# Reworking a Minibinder Against a DUF465 Protein, Mutant by Mutant

An oily leucine on a helix crowded with lysines and arginines was the most distinctive feature of this site. It belongs to a bacterial DUF465 domain-containing protein, the target here, and the binder was a 77-residue minibinder. Both the structures and the binding effects described below were computed, not measured.

Target sequence: MQRPDRIIDRSAKLDALNRRHAEFEERLETFRNRIYLTPDEESEVRRLKLLKLRAKDEIRRYSVSPSA

Starting binder sequence: NPPESKLSEREIMVGAFAVIDELRARFGDRSPRARAIIRRATNLINFITQDKVPNAQELAEAEAELLELMRLASRVQ

In silico complex, binder last:
Amino acid sequence: MQRPDRIIDRSAKLDALNRRHAEFEERLETFRNRIYLTPDEESEVRRLKLLKLRAKDEIRRYSVSPSA
Amino acid sequence: NPPESKLSEREIMVGAFAVIDELRARFGDRSPRARAIIRRATNLINFITQDKVPNAQELAEAEAELLELMRLASRVQ
Repeated sequence: MQRPDRIIDRSAKLDALNRRHAEFEERLETFRNRIYLTPDEESEVRRLKLLKLRAKDEIRRYSVSPSA
Repeated sequence: NPPESKLSEREIMVGAFAVIDELRARFGDRSPRARAIIRRATNLINFITQDKVPNAQELAEAEAELLELMRLASRVQ
């Protein structure tokens, strides 16, 4: 029998990952359509894209159990 | 047989950023060829960061694009 905290932990982890992914996307949107970014802004955009991709990868890992 | 990428999405994106960094450091905004490569690298990064998970063929095509951009970048004068 699975422990209840395991099920709750997985759902809570997924919710946190989805919120972080959405936050990264929202912050990235503030730079959209900008023709020129300062070096600090470019570094921030790069950081956000890497974090967004990591969150996407983590969401995929928690959402897809190994099939057969 | 569909091609299979040897690089992860993360590795492809990091590589594309490295291409952009190299070209900007060497040429600033003054080379049309470098700008074209930077645009393609940016498009590649945007493809990788979309919500869609690329299938094996799409990922292999993304890897091939990165390798092409690295090759082209090494030859800009």

That leucine is the target's Leu53, with Leu50 one helical turn before it. Around them lie the basic residues Arg46, Lys49, Lys52, Arg54, Lys56 and Arg60, while Glu42 and Asp57 supply negative charge. A binder therefore faced a narrow greasy strip with a mostly positive border. Each mutant below was compared with the parent, meaning the best design up to that point.

## 1. Arg10→Ile and Val14→Met

Both mutations fell on the binder's first helix. The starting design had no dependable predicted placement on the target, so what Arg10 and Val14 touched could not be said.

The double mutant ranked better and became the parent. Ile10 now packed against the target's Leu50 and Leu53, while Met14 made no lasting contact. Replacing a charged side chain with a greasy one probably suited the leucine strip, although the two mutations were not tested apart.

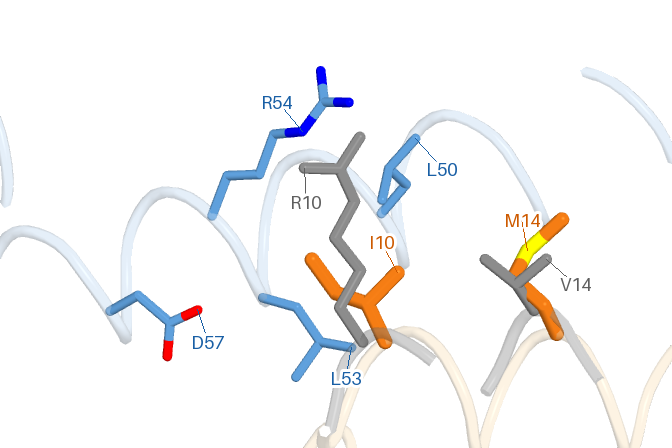
Close-up of Arg10→Ile and Val14→Met, with the old side chains gray, the new ones orange, and the target's Leu50, Leu53, Arg54 and Asp57 blue. Throughout, dashed lines are the polar contacts of just the one model drawn; the text follows the consensus of the predictions, so the two can differ.

## 2. Asp51→Val and Lys52→Val

These neighbors sat in the loop after the binder's second helix. In the parent, Asp51 rested against the target's His21, and the backbone of the binder's Lys52 hydrogen-bonded to the target's Lys56.

The mutant came out behind in the prediction, and the parent stayed. The model could not place it reliably, so no new contacts can be described. Two charged side chains had become greasy ones beside a largely basic surface, which may have hurt, but the pair leaves each share unknown.

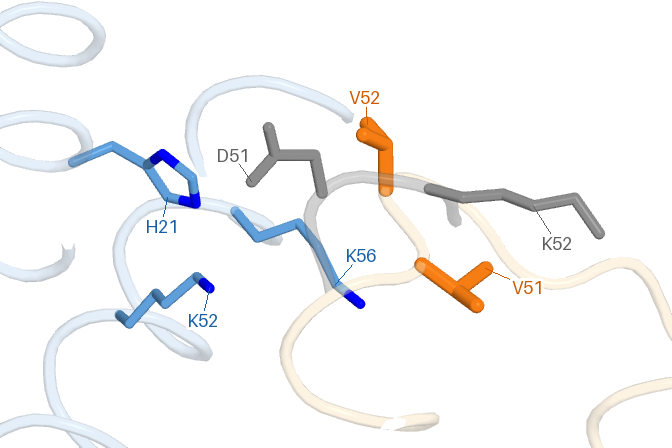
Close-up of Asp51→Val and Lys52→Val, laid onto the earlier design's pose, with the target's His21, Lys52 and Lys56.

## 3. Arg24→Ala

Arg24, on the binder's first helix, formed a salt bridge with the target's Glu42. It also sat near the target's Arg46, a residue of like charge.

Computed binding went down sharply, and Arg24 was kept. The mutant had no trustworthy placement. Alanine is short and uncharged, so it could not pair with Glu42; losing that salt bridge is the likeliest reason, and here a single mutation carried the whole effect.

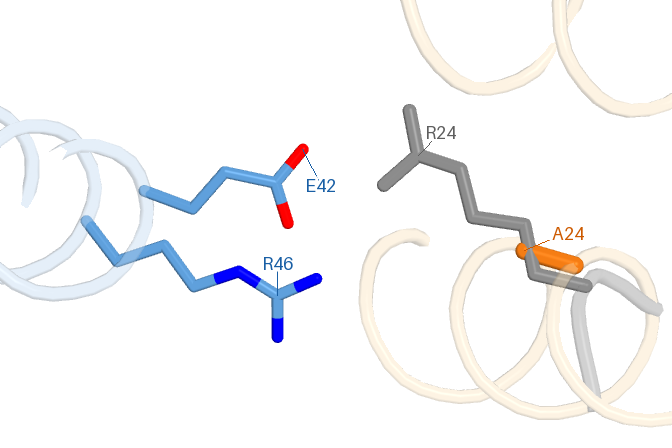
Close-up of Arg24→Ala, laid onto the earlier design's pose, with the target's Glu42 and Arg46.

## 4. Thr49→Asp

Thr49 lay on the binder's second helix. Its side chain packed against the target's Lys49 and Leu53, and its backbone hydrogen-bonded to the target's Lys52.

By the model, this mutant was far more likely to bind, and Asp49 passed into the parent. The new residue still packed against the target's Lys49 and now formed a salt bridge with Lys52. Contact between the binder's Ile45 and the target's Lys49 weakened. A negative charge facing lysines probably outweighed the contacts given up.

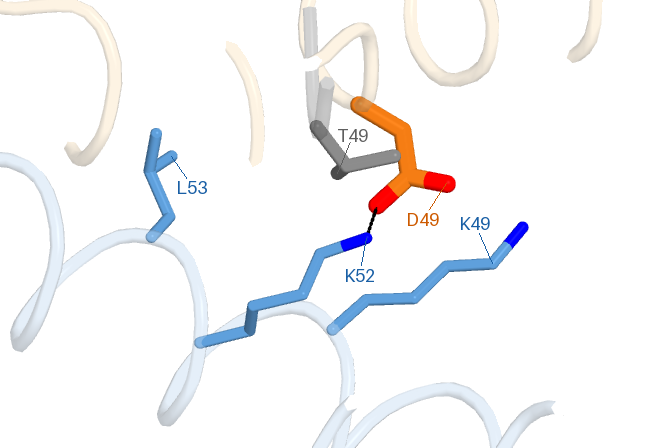
Close-up of Thr49→Asp, with the target's Lys49, Lys52 and Leu53.

## 5. Glu9→Ala and Ile45→Leu

Glu9, on the binder's first helix, packed against the target's Leu53 and formed salt bridges with Lys56 and Arg60. Ile45, on the second helix, only grazed the target's Lys49.

The mutant was a far poorer predicted binder, so neither mutation was kept. No reliable placement emerged. Alanine could not replace Glu9's charge pairs, which may explain much of the drop, but the change at position 45 came with it and its part cannot be separated.

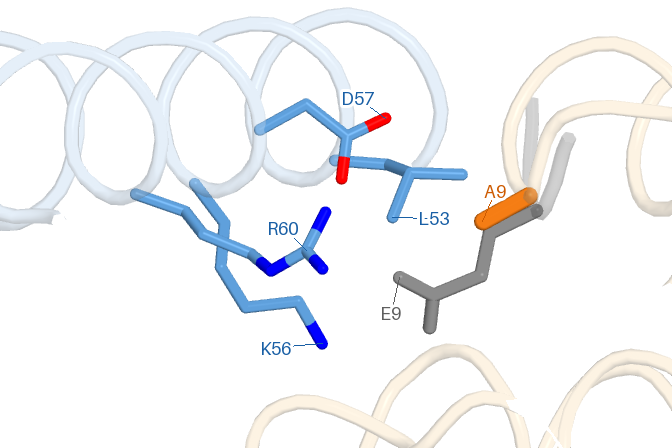
Close-up of Glu9→Ala, with the target's Leu53, Lys56, Asp57 and Arg60.

## 6. Met14→Leu and Asp21→Ser

Both positions were on the binder's first helix. Met14, by now settled against the target, packed on Leu50, while Asp21 formed a salt bridge with Arg46.

This pair ranked worse, and the parent was unchanged. Leu14 kept the contact with the target's Leu50, but Ser21 held nothing steadily. The binder's Phe17 also came away from Leu50, and Arg24 was no longer close to Arg46. Asn46 of the binder gained a hydrogen bond to the target's Lys49. Serine's lack of charge to offer Arg46 is a plausible cause, though not an isolated one.

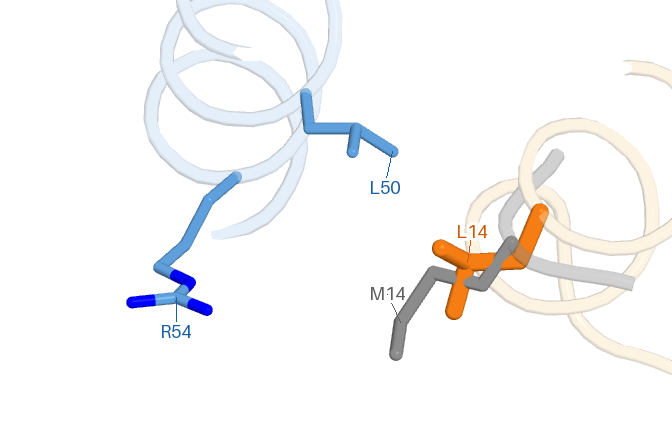
Close-up of Met14→Leu, with the target's Leu50 and Arg54.

## 7. Met14→Phe and Asp49→Thr

Met14 packed on the target's Leu50. Asp49 packed on the target's Lys49 and formed a salt bridge with Lys52.

Computed binding fell a long way, and both parent residues stayed. Phe14 still packed on Leu50. Thr49 still met the target's Lys49, but only its backbone now bonded to Lys52. The binder's Ile45 and Asn46 gained contacts with the target's Lys49, and the backbone of Ile48 gained a hydrogen bond to Lys56; Ile10 lost Arg54, and Phe17 lost Leu50. The missing charge pair with Lys52 probably mattered, since Thr49→Asp alone had earlier brought a large predicted gain. The effect of Phe14 remains unsettled.

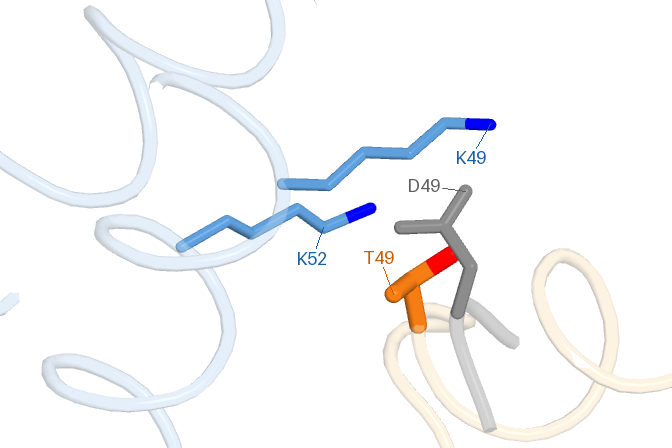
Close-up of Asp49→Thr, with the target's Lys49 and Lys52.

## 8. Glu9→Lys

Glu9 again packed on the target's Leu53 and paired with Lys56 and Arg60. This mutant reversed its charge and changed nothing else.

It came out behind the parent in the prediction, and Glu9 stayed. Lys9 kept its packing on Leu53 and formed a salt bridge with the target's Asp57. The backbone hydrogen bond from the binder's Lys52 to the target's Lys56 disappeared. The mutant had traded two charge pairs for one without gaining any elsewhere, which may account for the loss.

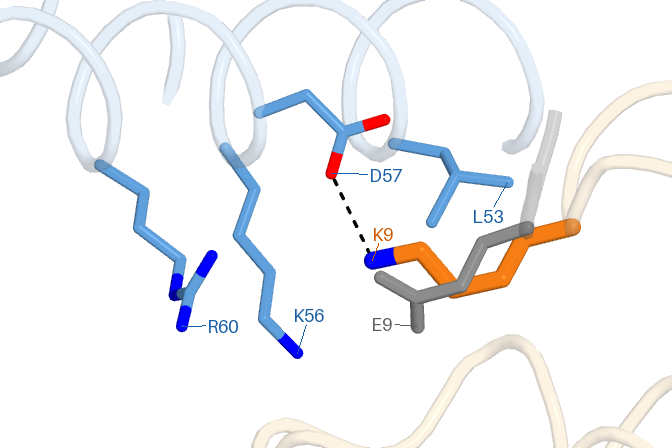
Close-up of Glu9→Lys, with the target's Leu53, Lys56, Asp57 and Arg60.

## 9. Asp21→Tyr and Val53→Glu

Asp21 formed its salt bridge with the target's Arg46. Val53, in the binder's loop, packed on the target's Arg60.

The model made this mutant far less likely to bind, and neither mutation went forward. Glu53 packed on Arg60 and added a salt bridge to it, but Tyr21 made no steady contact. The whole pose shifted: Phe17 left the target's Leu50, Arg24 moved away from Arg46, and the backbone bond from the binder's Lys52 to the target's Lys56 was lost. Tyrosine carries no charge to answer Arg46, a likely contributor, though the two mutations came together.

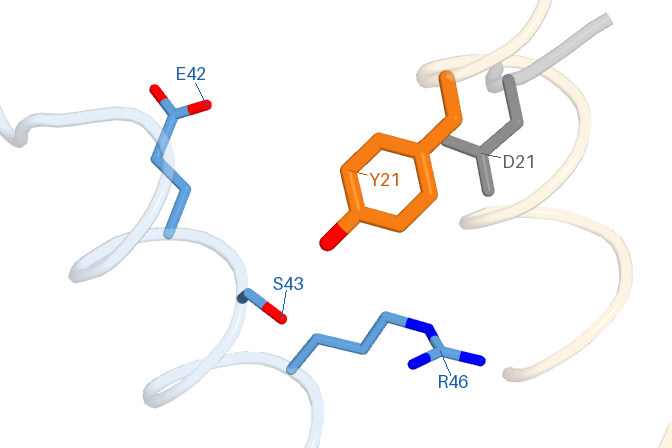
Close-up of Asp21→Tyr, with the target's Glu42, Ser43 and Arg46.

## 10. Ile45→Gln and Lys52→Ile

Ile45 had only light contact with the target's Lys49. The binder's Lys52 reached the target's Lys56 through its backbone.

The mutant ranked far worse, leaving the parent in place. Gln45 made no lasting contact, while Ile52 kept the backbone hydrogen bond to Lys56. So little changed at the interface that the contacts do not explain so large a drop, nor show which mutation caused it.

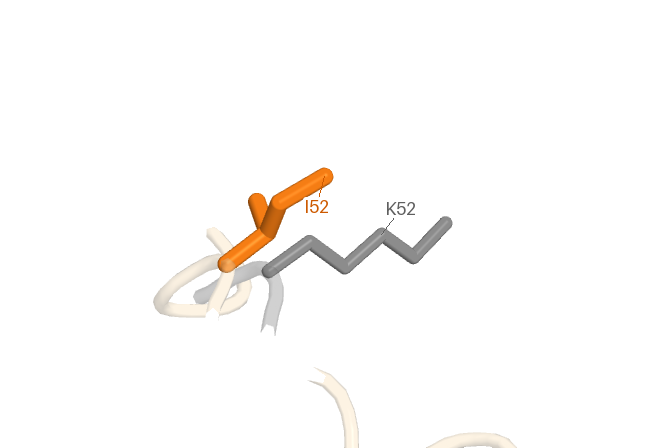
Close-up of Lys52→Ile, with no target residue close enough to be drawn.

## 11. Asn46→Tyr and Ile48→Trp

Both residues sat on the binder's second helix. Asn46 lightly touched the target's Lys49, and Ile48 packed on Leu53.

Together the mutations made a far poorer predicted binder, and the parent was retained. The model gave no dependable placement. Two large aromatic rings may have been too bulky for this closely packed stretch, but the pair does not show which one did the harm.

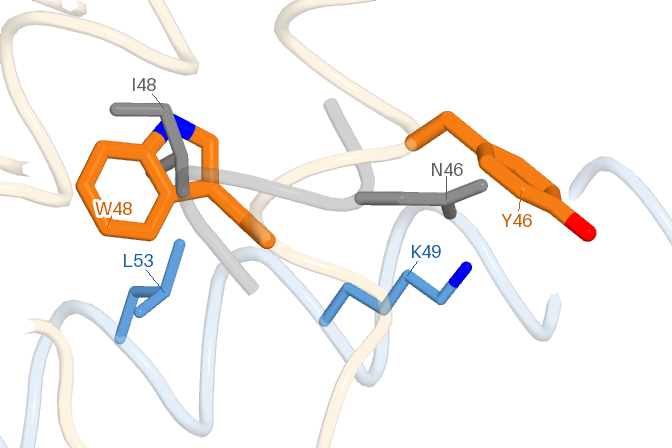
Close-up of Asn46→Tyr and Ile48→Trp, with the target's Lys49 and Leu53.

## 12. Phe17→Tyr and Gln50→Glu

Phe17, on the binder's first helix, packed on the target's Arg46 and Leu50. Gln50, on the second, made a backbone hydrogen bond to Lys56.

The prediction barely moved, and with no clear gain the parent was kept. Tyr17 still packed on Arg46 but no longer on Leu50, and Glu50 only brushed Lys56. The binder's Asn46 gained a hydrogen bond to the target's Lys49. Small gains and losses may simply have canceled.

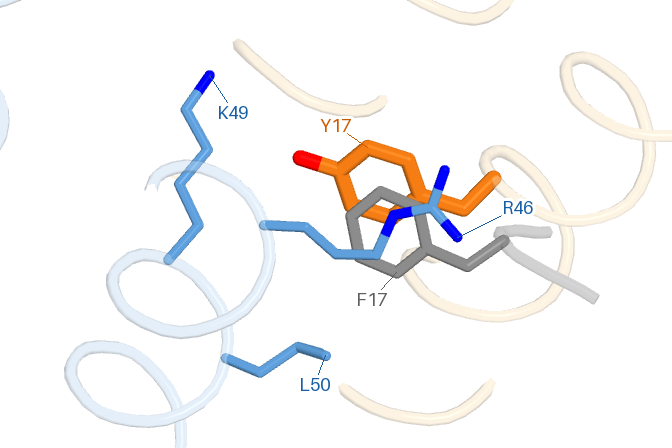
Close-up of Phe17→Tyr, with the target's Arg46, Lys49 and Leu50.

## 13. Ile10→Thr

In the parent, Ile10 packed on the target's Leu53 and Arg54. This mutation tested a smaller, more polar side chain there, alone.

The mutant ranked worse, and Ile10 stayed. Thr10 still packed on Leu53 and gained a hydrogen bond to Asp57, but its contact with Arg54 was gone. The new polar bond probably did not repay the lost greasy surface.

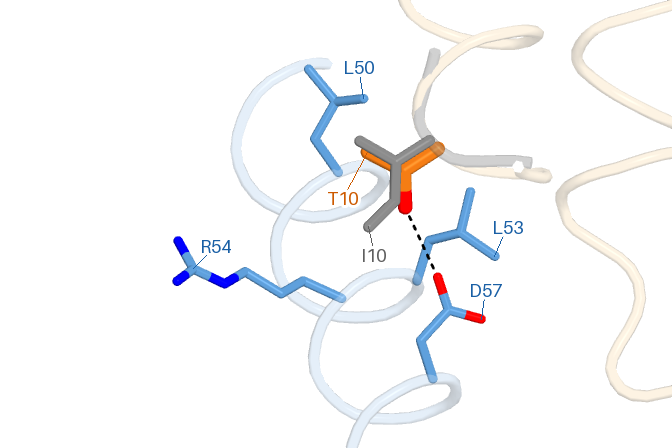
Close-up of Ile10→Thr, with the target's Leu50, Leu53, Arg54 and Asp57.

## 14. Asp21→Gln and Ile48→Met

Asp21 held the target's Arg46 in a salt bridge, and Ile48 packed on Leu53.

Computed binding dropped steeply, so the parent kept both residues. Gln21 only skimmed Arg46, and Met48 had slight contact with Leu53 and Lys56. Phe17 again lost the target's Leu50, and Arg24 was no longer near Arg46. Glutamine is polar but uncharged, so a weaker hold on Arg46 is a reasonable inference; the share due to Met48 is unknown.

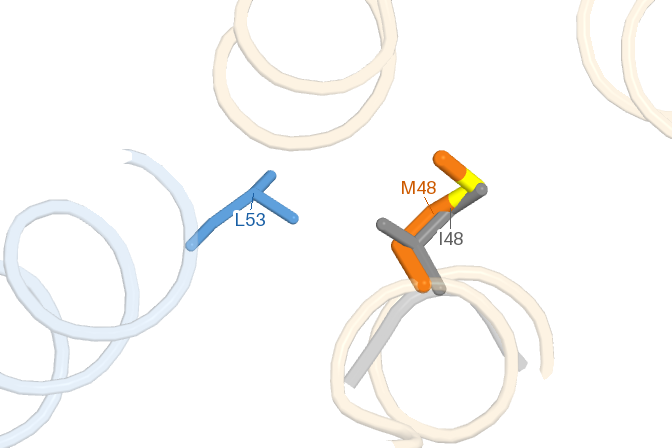
Close-up of Ile48→Met, with the target's Leu53.

## 15. Met13→Ile

Met13, on the binder's first helix, packed on three target residues: Lys49, Leu50 and Leu53.

The mutant came out level with the parent, which was kept. Ile13 retained only the packing on Leu53. Because isoleucine is also greasy, it may have preserved the part of the contact that counted most.

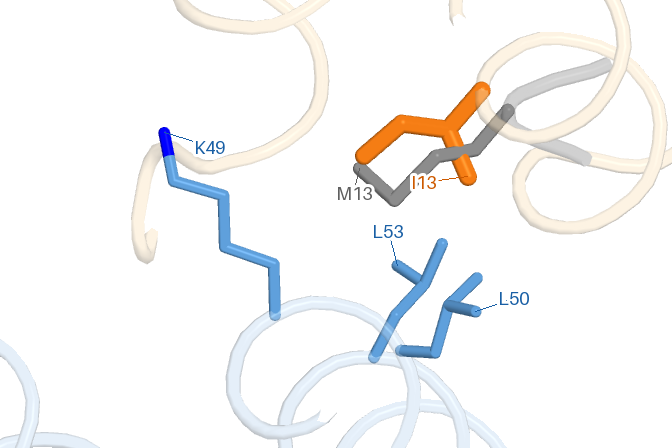
Close-up of Met13→Ile, with the target's Lys49, Leu50 and Leu53.

## 16. Met13→Tyr

The same methionine, with the same three target neighbors, was now exchanged for an aromatic residue bearing a hydroxyl group.

This mutant fell far behind in the prediction, and Met13 stayed. The model found no reliable placement for it. Tyrosine's rigid, bulky ring was probably a poor fit where flexible methionine and compact isoleucine had both been tolerated.

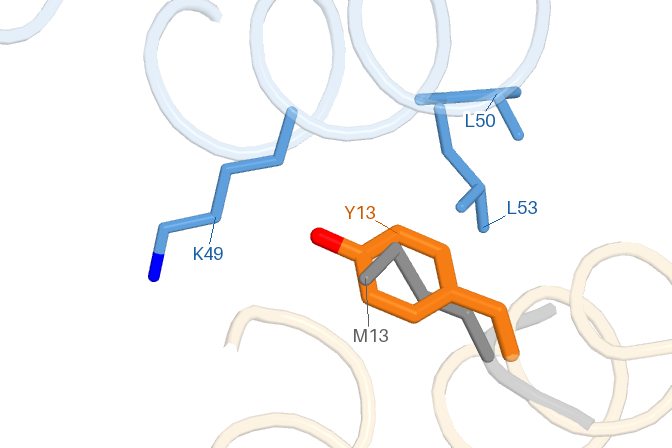
Close-up of Met13→Tyr, with the target's Lys49, Leu50 and Leu53.

## 17. Glu9→Arg and Pro54→Glu

Glu9 packed on the target's Leu53 and paired with Lys56 and Arg60. Pro54, in the binder's loop, had only slight contact with Lys56.

The double mutant ranked better and replaced the parent. Arg9 packed on the target's Leu53 and Arg60 and formed a salt bridge with Asp57, despite the like charge of Arg60 nearby. Glu54 made no steady contact. Elsewhere, the binder's Asp51 gained salt bridges with Lys56 and Arg60, and Asn46 a hydrogen bond to Lys49. Backbone bonds from Gln50 and the binder's Lys52 to the target's Lys56 were lost, as was Val53's packing on Arg60. Perhaps Asp51 took over the bases Glu9 had held; how much each mutation contributed is unknown.

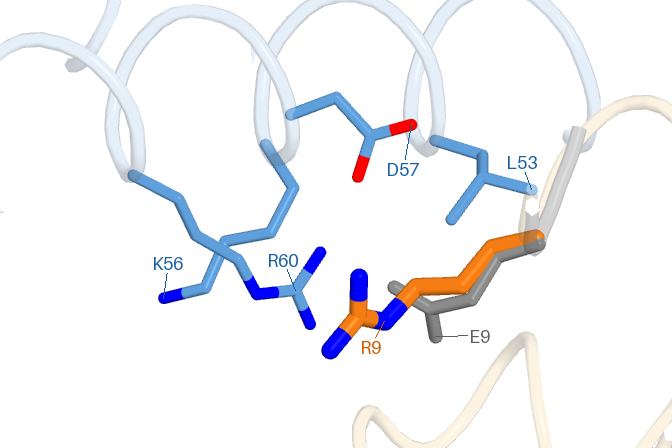
Close-up of Glu9→Arg, with the target's Leu53, Lys56, Asp57 and Arg60.

## The final design

The best design overall was this last mutant, carrying Glu9→Arg, Arg10→Ile, Val14→Met, Thr49→Asp and Pro54→Glu. It ranked far better than the starting design, and its predicted placement was confident.

Final binder sequence: NPPESKLSRIEIMMGAFAVIDELRARFGDRSPRARAIIRRATNLINFIDQDKVENAQELAEAEAELLELMRLASRVQ

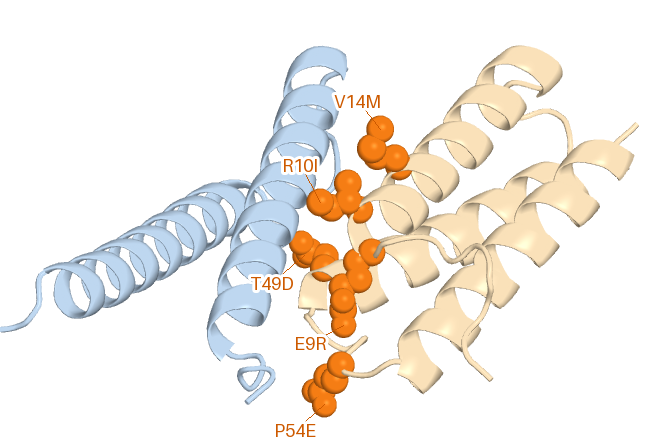
The whole final complex, with the target pale blue, the binder pale orange, and the side chains that differ from the start shown as orange spheres.

## What this target wants from a binder

The predictions favored a greasy core along the binder's first helix. Ile10, Met13, Met14 and Phe17 covered the target's Leu50 and Leu53, with Ile48 adding cover from the second helix. Position 10 preferred isoleucine to threonine. Position 13 accepted methionine or isoleucine but not tyrosine. Leucine and phenylalanine at position 14 kept the contact with Leu50, but were never tested alone.

Around that core, the predictions favored charges matched to their partners. The clearest cases were Asp49, facing the target's Lys52, and Arg24, facing Glu42. Asp21 paired with Arg46, and serine, tyrosine and glutamine there all appeared in mutants that ranked lower, though always beside a second mutation. Position 9 was subtler: glutamate served well, lysine alone did worse, and arginine succeeded only alongside Glu54, with Asp51 pairing with Lys56 and Arg60.

The predictions advised against removing a paired charge, and against tyrosine at position 13. They also gave reason for caution with large aromatics at positions 46 and 48, and with changes to Ile45 or the binder's Lys52, although those mutations were only tried in pairs.